A glutamate stands out from a helix of the DUF5659 domain-containing protein from the Microgenomates group, with isoleucine and methionine side chains close beside it. This mix of charge and oily surface was the site for a designed antibody Fv. All structures and effects described here were computed from models of the interface, and none was measured in the laboratory.

The target, which may be one domain of the full protein: MTRLNEYRTKDIYLASFISLSGKLLRLERESDFYWFVFENKIMCEEIVSNYWQGESKVEARAFVNAIKGLKTRVFSGDN

The starting Fv: VH: EVQLVESGGGVVQPGRSLRLSCAASGFTFSRKAMHWVRQAPGKGPEWVAVISSEGDYKHSADSVKGRFTISRDNSFNTLYLQMNSLGPEDTAVYYCARLHVRIFPGTVSRFFSFWGQGTLVTVSS VL: QSVLTQPPSVSGAPGQRVTISCTGSSSNTGDGISIHWYQQLPGRAPKLLIFDNDVRVSGVPDRFSGSKSGTSASLAITGLQTEDEAYYYCQSYDNSLRIWVFGGGTKVTVL

The predicted pose of the binder on its target:
């Protein structure tokens, strides 16, 4: 897959939400934040649209665990 | 309410070019991927192309690859389809469409919840 | 040629039941892949009728139902009415080709 078919965000809560059904490829470090980079641009855009419209439902414990997992990766710097 | 209005269809000779437009309203156009779907007379629909919300990713069907270019102008809420090297096989009603995605554990559902009324393109000698 | 296979036509008298099949492959109709159905009246754009195999769009009568088994899906219309005369198309996403695919359509005729 080319980088053109990738979705990225610096919002860890949105990234955690996407990770429940999308494939996280990597973290890209910037000077003061990380990009969370996902496969499949079109699918991720639709996931994100549903998220902001308030039309999404997820299992609450899975979402909390996804947040904790990504925070650990950012804190550790070892993605 | 969501509205999609196509325009730019007409009768053209083989080998010529045509550009279609789709005016969108009733939703935040700049946050949605957009699609073109066509339907030849007497046949089922055929997906043609998709463009991401910011226009930085495009994908098209093999039947039109290299000849058709999807584009958008988010300042004017307008989707475009540039059609080059048209042949008789491109004769169809062209619809712009918006995909809806539903997500469940292990399942992704993708269907077209909104369609315009279409614009007819006829390629004839 | 359509990736999803539908019969070209079916017919029934008012009040009867008709079914429309939609057959594909593992990459477009297999496990975990949803089939969606559209109704198209003459001169109109397709309109979503059933999504996710068996969920009716709000306002669609209960006489329309969908099902899926293996690589085949079915749309059933019970209590057939004259206004049901239309073309019906199935649709899915092909995971191998990474494109949206449709059936060739089935004309429902009310006798």
């Amino acid at each position: 897959m080319t980088r053109l078919n990738e979705y990225r965000t610096k919002d860890i809560y949105l990234a955690s939400f996407i990770s429940l059904s999308g494939k996280l490829l990597r973290l890209e470090r910037e000077s003061d934040f990380y990009w969370f980079v996902f496969e499949n641009k079109i699918m991720c855009e639709e996931i994100v649209s549903n998220y902001w419209q308030g039309e999404s439902k997820v299992e609450a414990r899975a979402f909390v665990n996804a947040i904790k997992g990504l925070k650990t990766r950012v804190f550790s710097g070892d993605n | 309410e969501v509205q999609l209005v196509e325009s730019g269809g007409g009768v053209v000779q083989p080998g010529r070019s045509l550009r279609l437009s789709c005016a969108a309203s009733g939703f935040t156009f700049s946050r949605k991927a957009m699609h073109w779907v066509r339907q030849a007379p007497g046949k089922g629909p055929e997906w043609v192309a998709v463009i991401s919300s910011e226009g930085d990713y495009k994908h098209s069907a093999d039947s039109v690859k290299g000849r058709f270019t999807i584009s958008r102008d988010n300042s004017f809420n307008t989707l475009y389809l540039q059609m080059n090297s048209l042949g008789p096989e491109d004769t169809a009603v062209y619809y712009c469409a918006r995909l809806h995605v539903r997500i469940f554990p292990g399942t992704v559902s993708r269907f077209f919840s909104f369609w315009g009324q279409g614009t007819l393109v006829t390629v004839s000698s | 040629q359509s990736v999803l296979t539908q019969p070209p036509s079916v017919s029934g008298a008012p009040g009867q039941r008709v079914t429309i099949s939609c057959t594909g492959s593992s990459s477009n109709t297999g496990d975990g892949i949803s089939i969606h159905w559209y109704q198209q009246l003459p001169g109109r754009a397709p309109k979503l009728l059933i999504f996710d195999n068996d969920v009716r769009v709000s306002g669609v009568p209960d006489r329309f139902s969908g099902s899926k088994s293996g690589t085949s899906a079915s749309l059933a219309i019970t209590g057939l009415q004259t206004e049901d005369e239309a073309y019906y198309y199935c649709q899915s996403y092909d995971n191998s080709l990474r494109i949206w695919v449709f059936g060739g359509g089935t004309k429902v005729t009310v006798l």

Binder residues carry the prefix HC for the heavy chain or LC for the light chain, and residues without either belong to the target. Numbering runs sequentially along each chain shown and follows no antibody scheme.

At the start, that glutamate, E46, formed a salt bridge with HC K32. Nearby, I42 lay against HC A33, HC V50 and HC Y57, while K41 paired with HC D56 and E45 was hydrogen-bonded to HC S53. CDR-H3 covered M43, E46 and I47. Each step was made on the current lead, the best design up to that point, and judged against it.

Step 1 combined HC Y57W in CDR-H2 with LC R98Y in CDR-L3 and gave a predicted loss. HC Y57 had rested against L4, N5, K41 and I42, spanning the target's N-terminal loop and the helix, and LC R98 had touched M1. The variant could not be placed reliably, so its contacts were unknown. The larger indole may have fitted poorly between loop and helix, but the LC mutation could equally have been responsible.

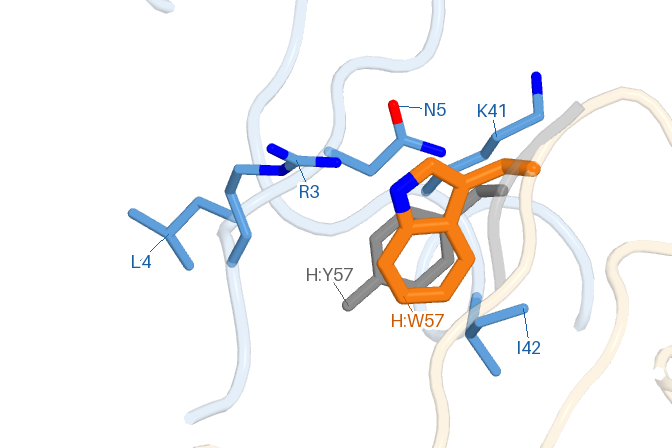
HC Y57W is shown beside target L4, N5, K41 and I42, with the old side chain in gray, the new one in orange and the target's residues in blue. Dashes in these pictures mark polar contacts in a single prediction; the description keeps to bonds found in a majority of the models.

A predicted loss also came from step 2, which paired HC Y57E with HC L99T in CDR-H3. Glutamate replaced a broad aromatic face with a flexible, charged side chain, and threonine replaced a leucine that had only grazed E46. Again no dependable binding arrangement emerged. An acid near K41 can look attractive, but it probably made a poor cover for the nonpolar L4 and I42. The starting design remained the current lead.

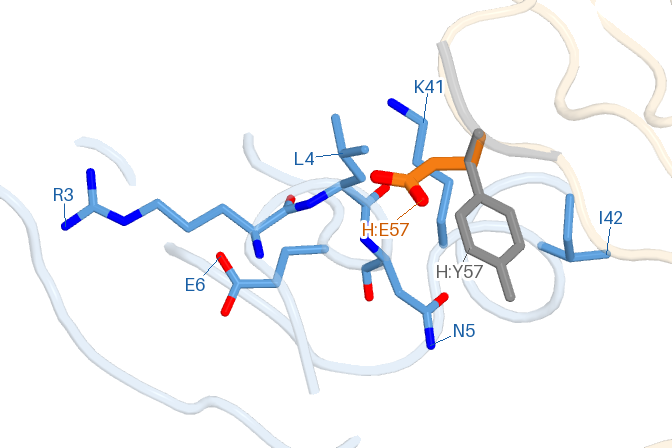
HC Y57E is shown near target L4, N5, K41 and I42, with the variant laid onto the earlier design's pose.

In step 3, HC R110L in CDR-H3 and LC N95R in CDR-L3 produced a predicted gain. HC R110 had brushed N40 and M43, and the leucine kept only a faint contact with M43. Neither side chain at LC 95 held the target steadily. The new contacts arose elsewhere: the backbone of HC A33 hydrogen-bonded to E46, HC V101 met I47, and HC I103 reached F17. Removing a long, charged side chain beside the methionine may have let the neighboring loops settle, although neither mutation was tested alone. Both were carried forward.

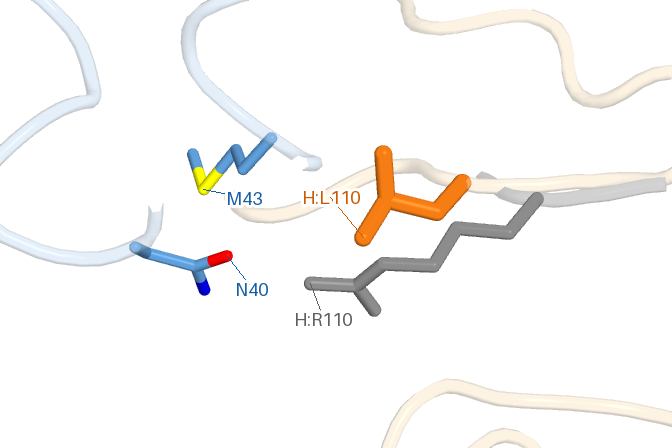
HC R110L is shown beside target N40 and M43.

Step 4 brought HC Y57H together with HC F104T, for a large predicted loss. Histidine offered a smaller, more polar ring to the patch that HC Y57 covered. HC F104, in CDR-H3, had bonded to S21 through its backbone, which threonine could do in principle, though a branched side chain might reshape the loop. The modelled placement was too uncertain to show what had happened. Tryptophan, glutamate and histidine at HC 57 had now all accompanied an unreliable placement, suggesting that tyrosine suited this spot particularly well.

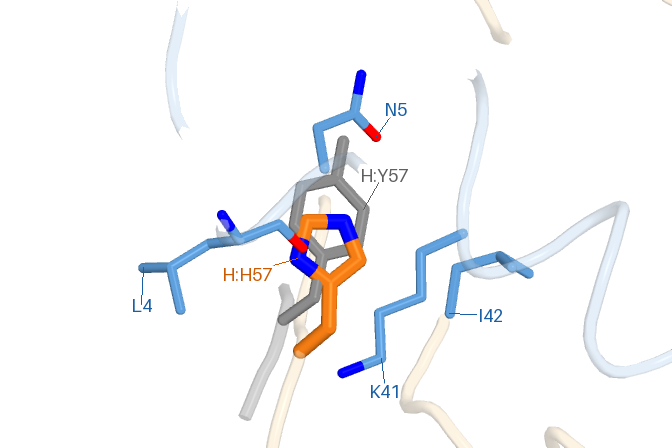
HC Y57H is shown among target L4, N5, K41 and I42.

HC K32R, HC I103L and LC Y93W made up step 5, and the result was a predicted loss. In CDR-H1, arginine preserved the lysine's salt bridge to E46. Leucine at HC 103 still met F17, S21 and I47 but no longer reached V58, and HC V101 slipped off I47. In CDR-L3, LC Y93 had hydrogen-bonded to N40, which the tryptophan merely skimmed. Thinner hydrophobic packing and the missing tyrosine hydroxyl seemed likelier causes than the arginine. None of the mutations was kept.

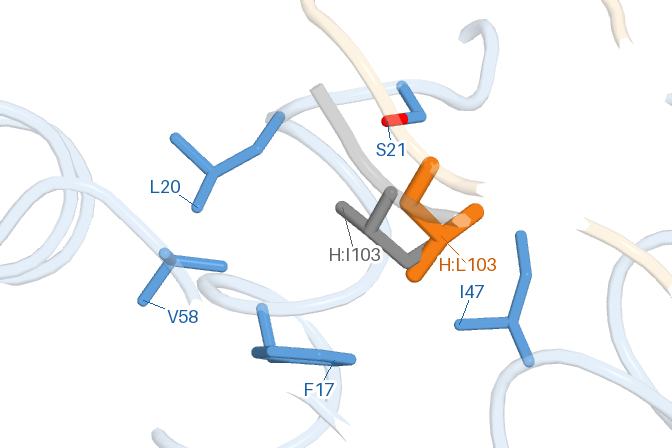
HC I103L is shown with target F17, L20, S21, I47 and V58.

Step 6 tried HC K32R again, now with LC R98Q, and yielded a predicted gain. HC R32 held the salt bridge with E46 and also lay against S49, as its longer side chain and flat guanidinium group allow. LC R98, which in the current lead had been paired with E39, gave way to a glutamine that hydrogen-bonded to N5. Trading a salt bridge for a neutral bond was therefore compatible with improvement, though the credit could not be divided. Both mutations entered the current lead.

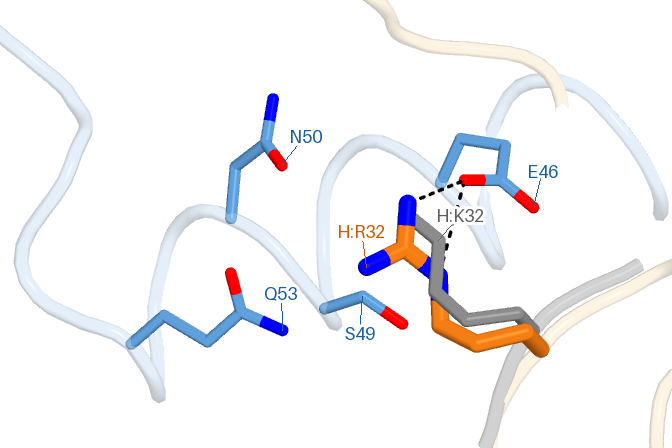
HC K32R is shown beside target E46, S49, N50 and Q53.

Step 7, with HC S52N, HC L110Y and LC Y93N, ended in a large predicted loss. HC S52 in CDR-H2 had sat against K41, whereas asparagine made only glancing contact with E45. LC N93 touched M43 but lacked the tyrosine's bond to N40. Locally HC Y110 looked productive, keeping the leucine's contact with M43, bonding to that residue's backbone and reaching E46. Yet although E46 acquired a bond to HC H35, it lost its salt bridge with HC R32 and its bond to the HC A33 backbone, and HC A33 left I42. The added bulk may have disturbed interactions worth more than those it created.

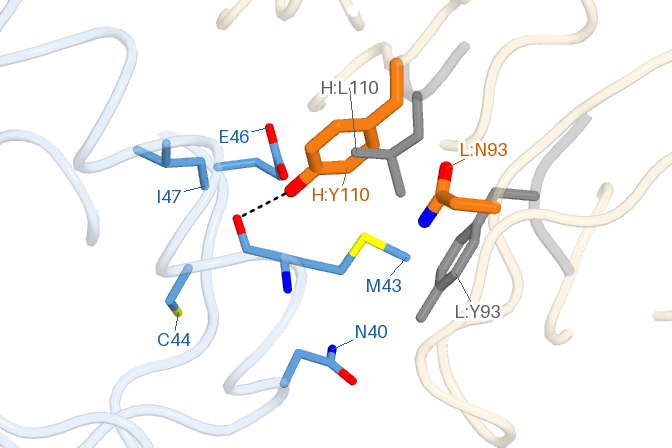
HC L110Y and LC Y93N are shown with target N40, M43, E46 and I47.

The single mutation of step 8, HC A33S in CDR-H1, delivered a predicted gain. Serine kept the alanine's contact with I42 and its backbone bond to E46, and its hydroxyl added a hydrogen bond to that same glutamate. Meanwhile N50 exchanged its bond to the HC V101 backbone for one to HC R32, and HC V101 reached M43. Here the improvement belonged to one mutation, plausibly because a small donor helped satisfy the carboxylate without crowding it. The serine was retained.

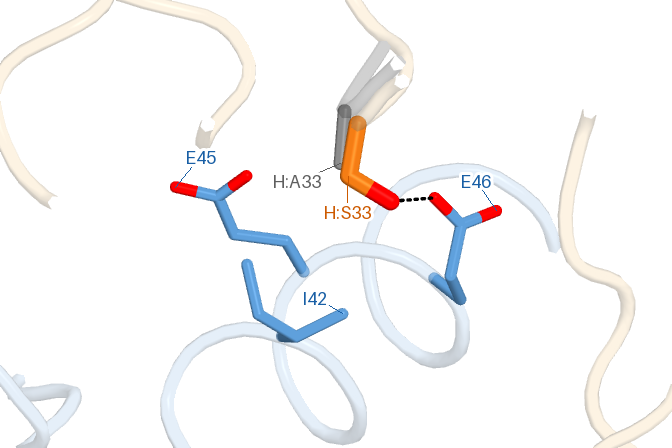
HC A33S is shown next to target I42, E45 and E46.

HC D56N and HC L110K, in step 9, caused a large predicted loss. HC D56 in CDR-H2 had sat close to the like-charged E45, so a neutral amide might have seemed a relief. However, asparagine gave up the salt bridge with K41 and only brushed K41 and L4. The adjacent HC Y57 also came off K41, and HC I103 lost V58. Lysine at HC 110 still lay against M43, but returned a positive charge to that nonpolar neighbor. The salt bridge probably outweighed the repulsion, though the lysine may have shared the blame.

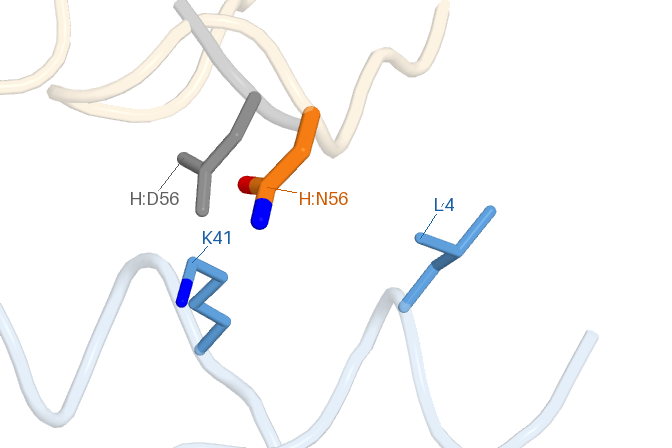
HC D56N is shown near target L4 and K41.

Step 10 introduced HC V50F in CDR-H2 and HC P105K in CDR-H3, and the predicted loss was again large. Valine had touched only I42, while phenylalanine spread over I42, E45 and E46. The binder shifted on the target, and HC R32 lost its hold on E46, S49 and N50. HC P105 had lightly touched L20 and S21, whereas the lysine found no stable partner. The ring may have acted as a wedge, and removing proline may have loosened the loop.

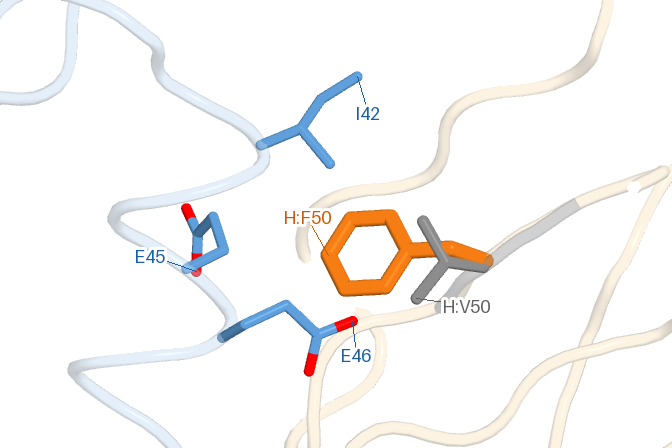
HC V50F is shown with target I42, E45 and E46, with the old binder laid onto the new pose.

For step 11, HC L99Q and LC W100L, the outcome was a predicted loss. HC L99 had been in marginal contact with I42 and E46, and glutamine remained just as marginal while extending toward M43. The clearer change was in CDR-L3, where LC W100 had leaned on I42 and the smaller leucine made no lasting contact. Uncovering part of that isoleucine was the simplest explanation.

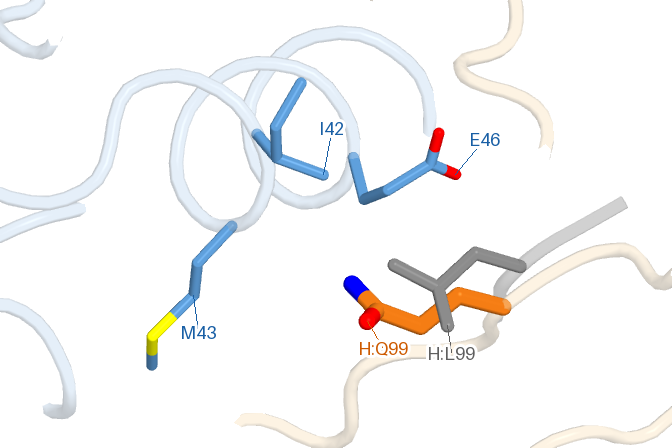
HC L99Q is shown beside target I42, M43 and E46.

Shortening side chains through HC R32K, HC L99A and HC L110G in step 12 led to a predicted loss. Lysine kept the E46 salt bridge but not the arginine's contacts with S49 and N50. Alanine at HC 99 only grazed E46, and glycine at HC 110 let go of M43. Backbone bonds from HC R31 to S49 and from HC F104 to S21 also disappeared. The result fitted the idea that arginine supplied more than charge at HC 32, although the other mutations removed nonpolar bulk at the same time.

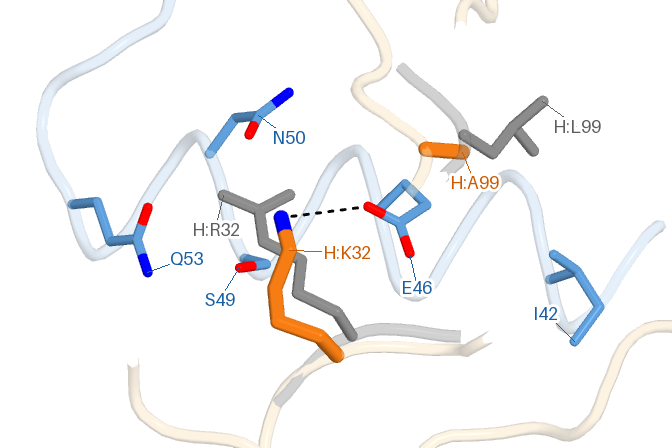
HC R32K and HC L99A are shown with target I42, E46, S49, N50 and Q53.

Step 13 joined HC L99I, HC H100Q and LC N28D in a predicted gain. Isoleucine, which branches closer to the backbone, sat against E46 where leucine had hardly reached it. HC Q100 dropped the histidine's faint contact with N50, and LC 28 in CDR-L1 had no steady contact before or after. CDR-L3 became more involved: LC R95 bonded to the S21 backbone and lay along M43, while LC Q98 met N40. HC V101 and HC L110 both released M43. Either the isoleucine's fit or this wider rearrangement could have explained the result, and all three mutations passed into the current lead.

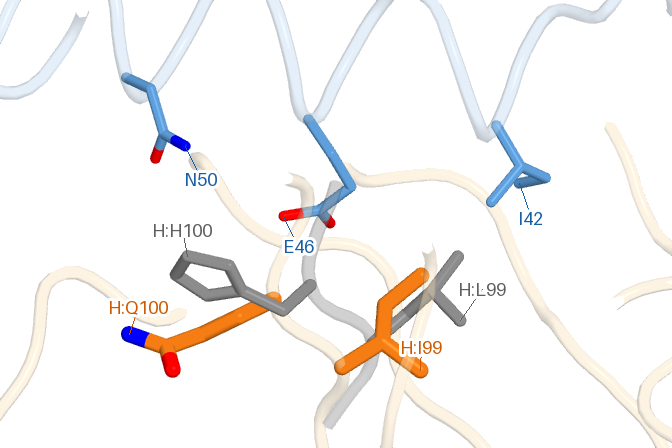
HC L99I and HC H100Q are shown near target I42, E46 and N50.

With HC T107M, HC V108E and LC Y93E, step 14 suffered a large predicted loss. In CDR-H3, HC T107 had bonded through its backbone to S21, and methionine made no consistent contact. HC E108 touched S21 and M43, placing a carboxylate where valine had offered M43 a nonpolar surface. LC E93 lost the bond to N40, although LC Q98 formed one, and LC R95 withdrew from S21 and M43. The new acids found no positive partner on the target, which may have made them costly to strip of water.

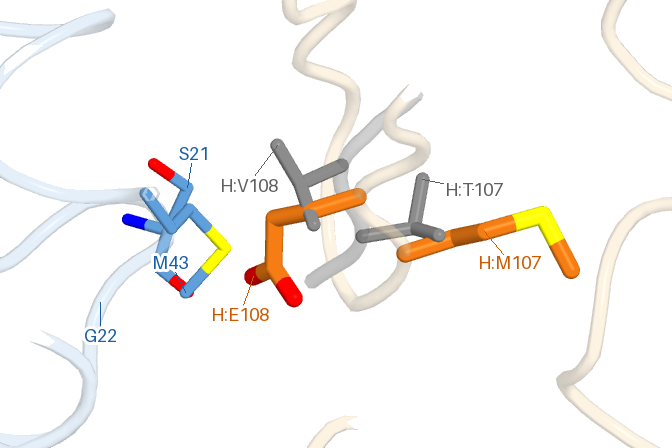
HC V108E and HC T107M are shown beside target S21, G22 and M43.

Step 15 tested HC V101K with LC R95I and returned a predicted loss. Lysine kept the valine's contact with I47 and its backbone bond to N50, but moved from E46 to M43 and formed no salt bridge despite the nearby acid. Isoleucine at LC 95 still covered M43 but had no side-chain donor for the S21 backbone. CDR-H1 also lost hydrogen bonds to S49, N50 and Q53. The preserved nonpolar contacts apparently did not make up for the missing polar ones.

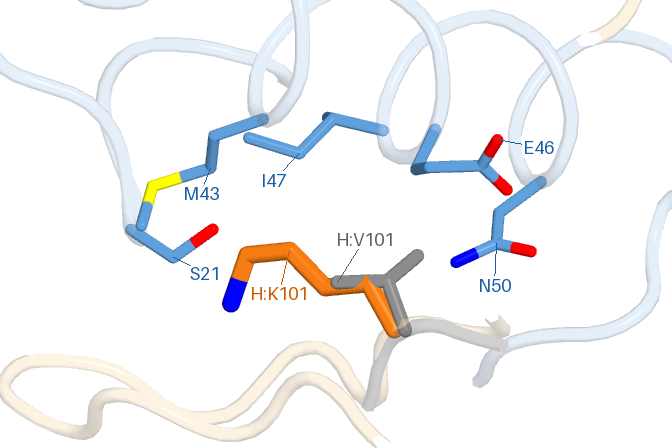
HC V101K is shown with target S21, M43, E46, I47 and N50.

The design from step 13 was the best overall, with a large predicted gain over the start and a confidently modelled interface. It carried HC K32R, HC A33S, HC L99I, HC H100Q and HC R110L, together with LC N28D, LC N95R and LC R98Q.

The final Fv: VH: EVQLVESGGGVVQPGRSLRLSCAASGFTFSRRSMHWVRQAPGKGPEWVAVISSEGDYKHSADSVKGRFTISRDNSFNTLYLQMNSLGPEDTAVYYCARIQVRIFPGTVSLFFSFWGQGTLVTVSS VL: QSVLTQPPSVSGAPGQRVTISCTGSSSDTGDGISIHWYQQLPGRAPKLLIFDNDVRVSGVPDRFSGSKSGTSASLAITGLQTEDEAYYYCQSYDRSLQIWVFGGGTKVTVL

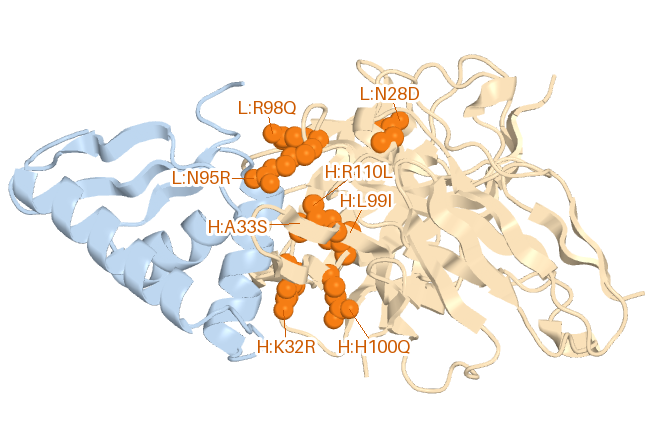
The whole final complex is shown with the target in pale blue, the binder in pale orange and the side chains that differ from the start as orange spheres.

Taken together, the predictions favored a binder built around target E46 and I42. For E46 they favored arginine at HC 32, which also reached S49, N50 and Q53, a small hydroxyl at HC 33, and branched nonpolar side chains at HC 99 and HC 101. Only the serine was tested alone, so the other preferences were inferred from grouped mutations and modelled contacts. Around I42 and K41, the favored set was a compact valine at HC 50, tyrosine at HC 57, tryptophan at LC 100 and an acid at HC 56, with HC S53 bonding to E45. The hydrophobic surface of F17, M43 and I47 suited isoleucine at HC 103 and valine at HC 108, while LC Y93, LC R95 and LC Q98 supplied hydrogen bonds to N40, S21 and N5 respectively.

The predictions disfavored variants that replaced HC Y57 or LC Y93, neutralized HC D56, put charged side chains at HC 101, HC 108 or HC 110, or brought aromatic bulk to HC 50 or HC 110. Those larger rings touched more of the target, but in both cases the salt bridge between HC R32 and E46 was gone and the predicted loss was large.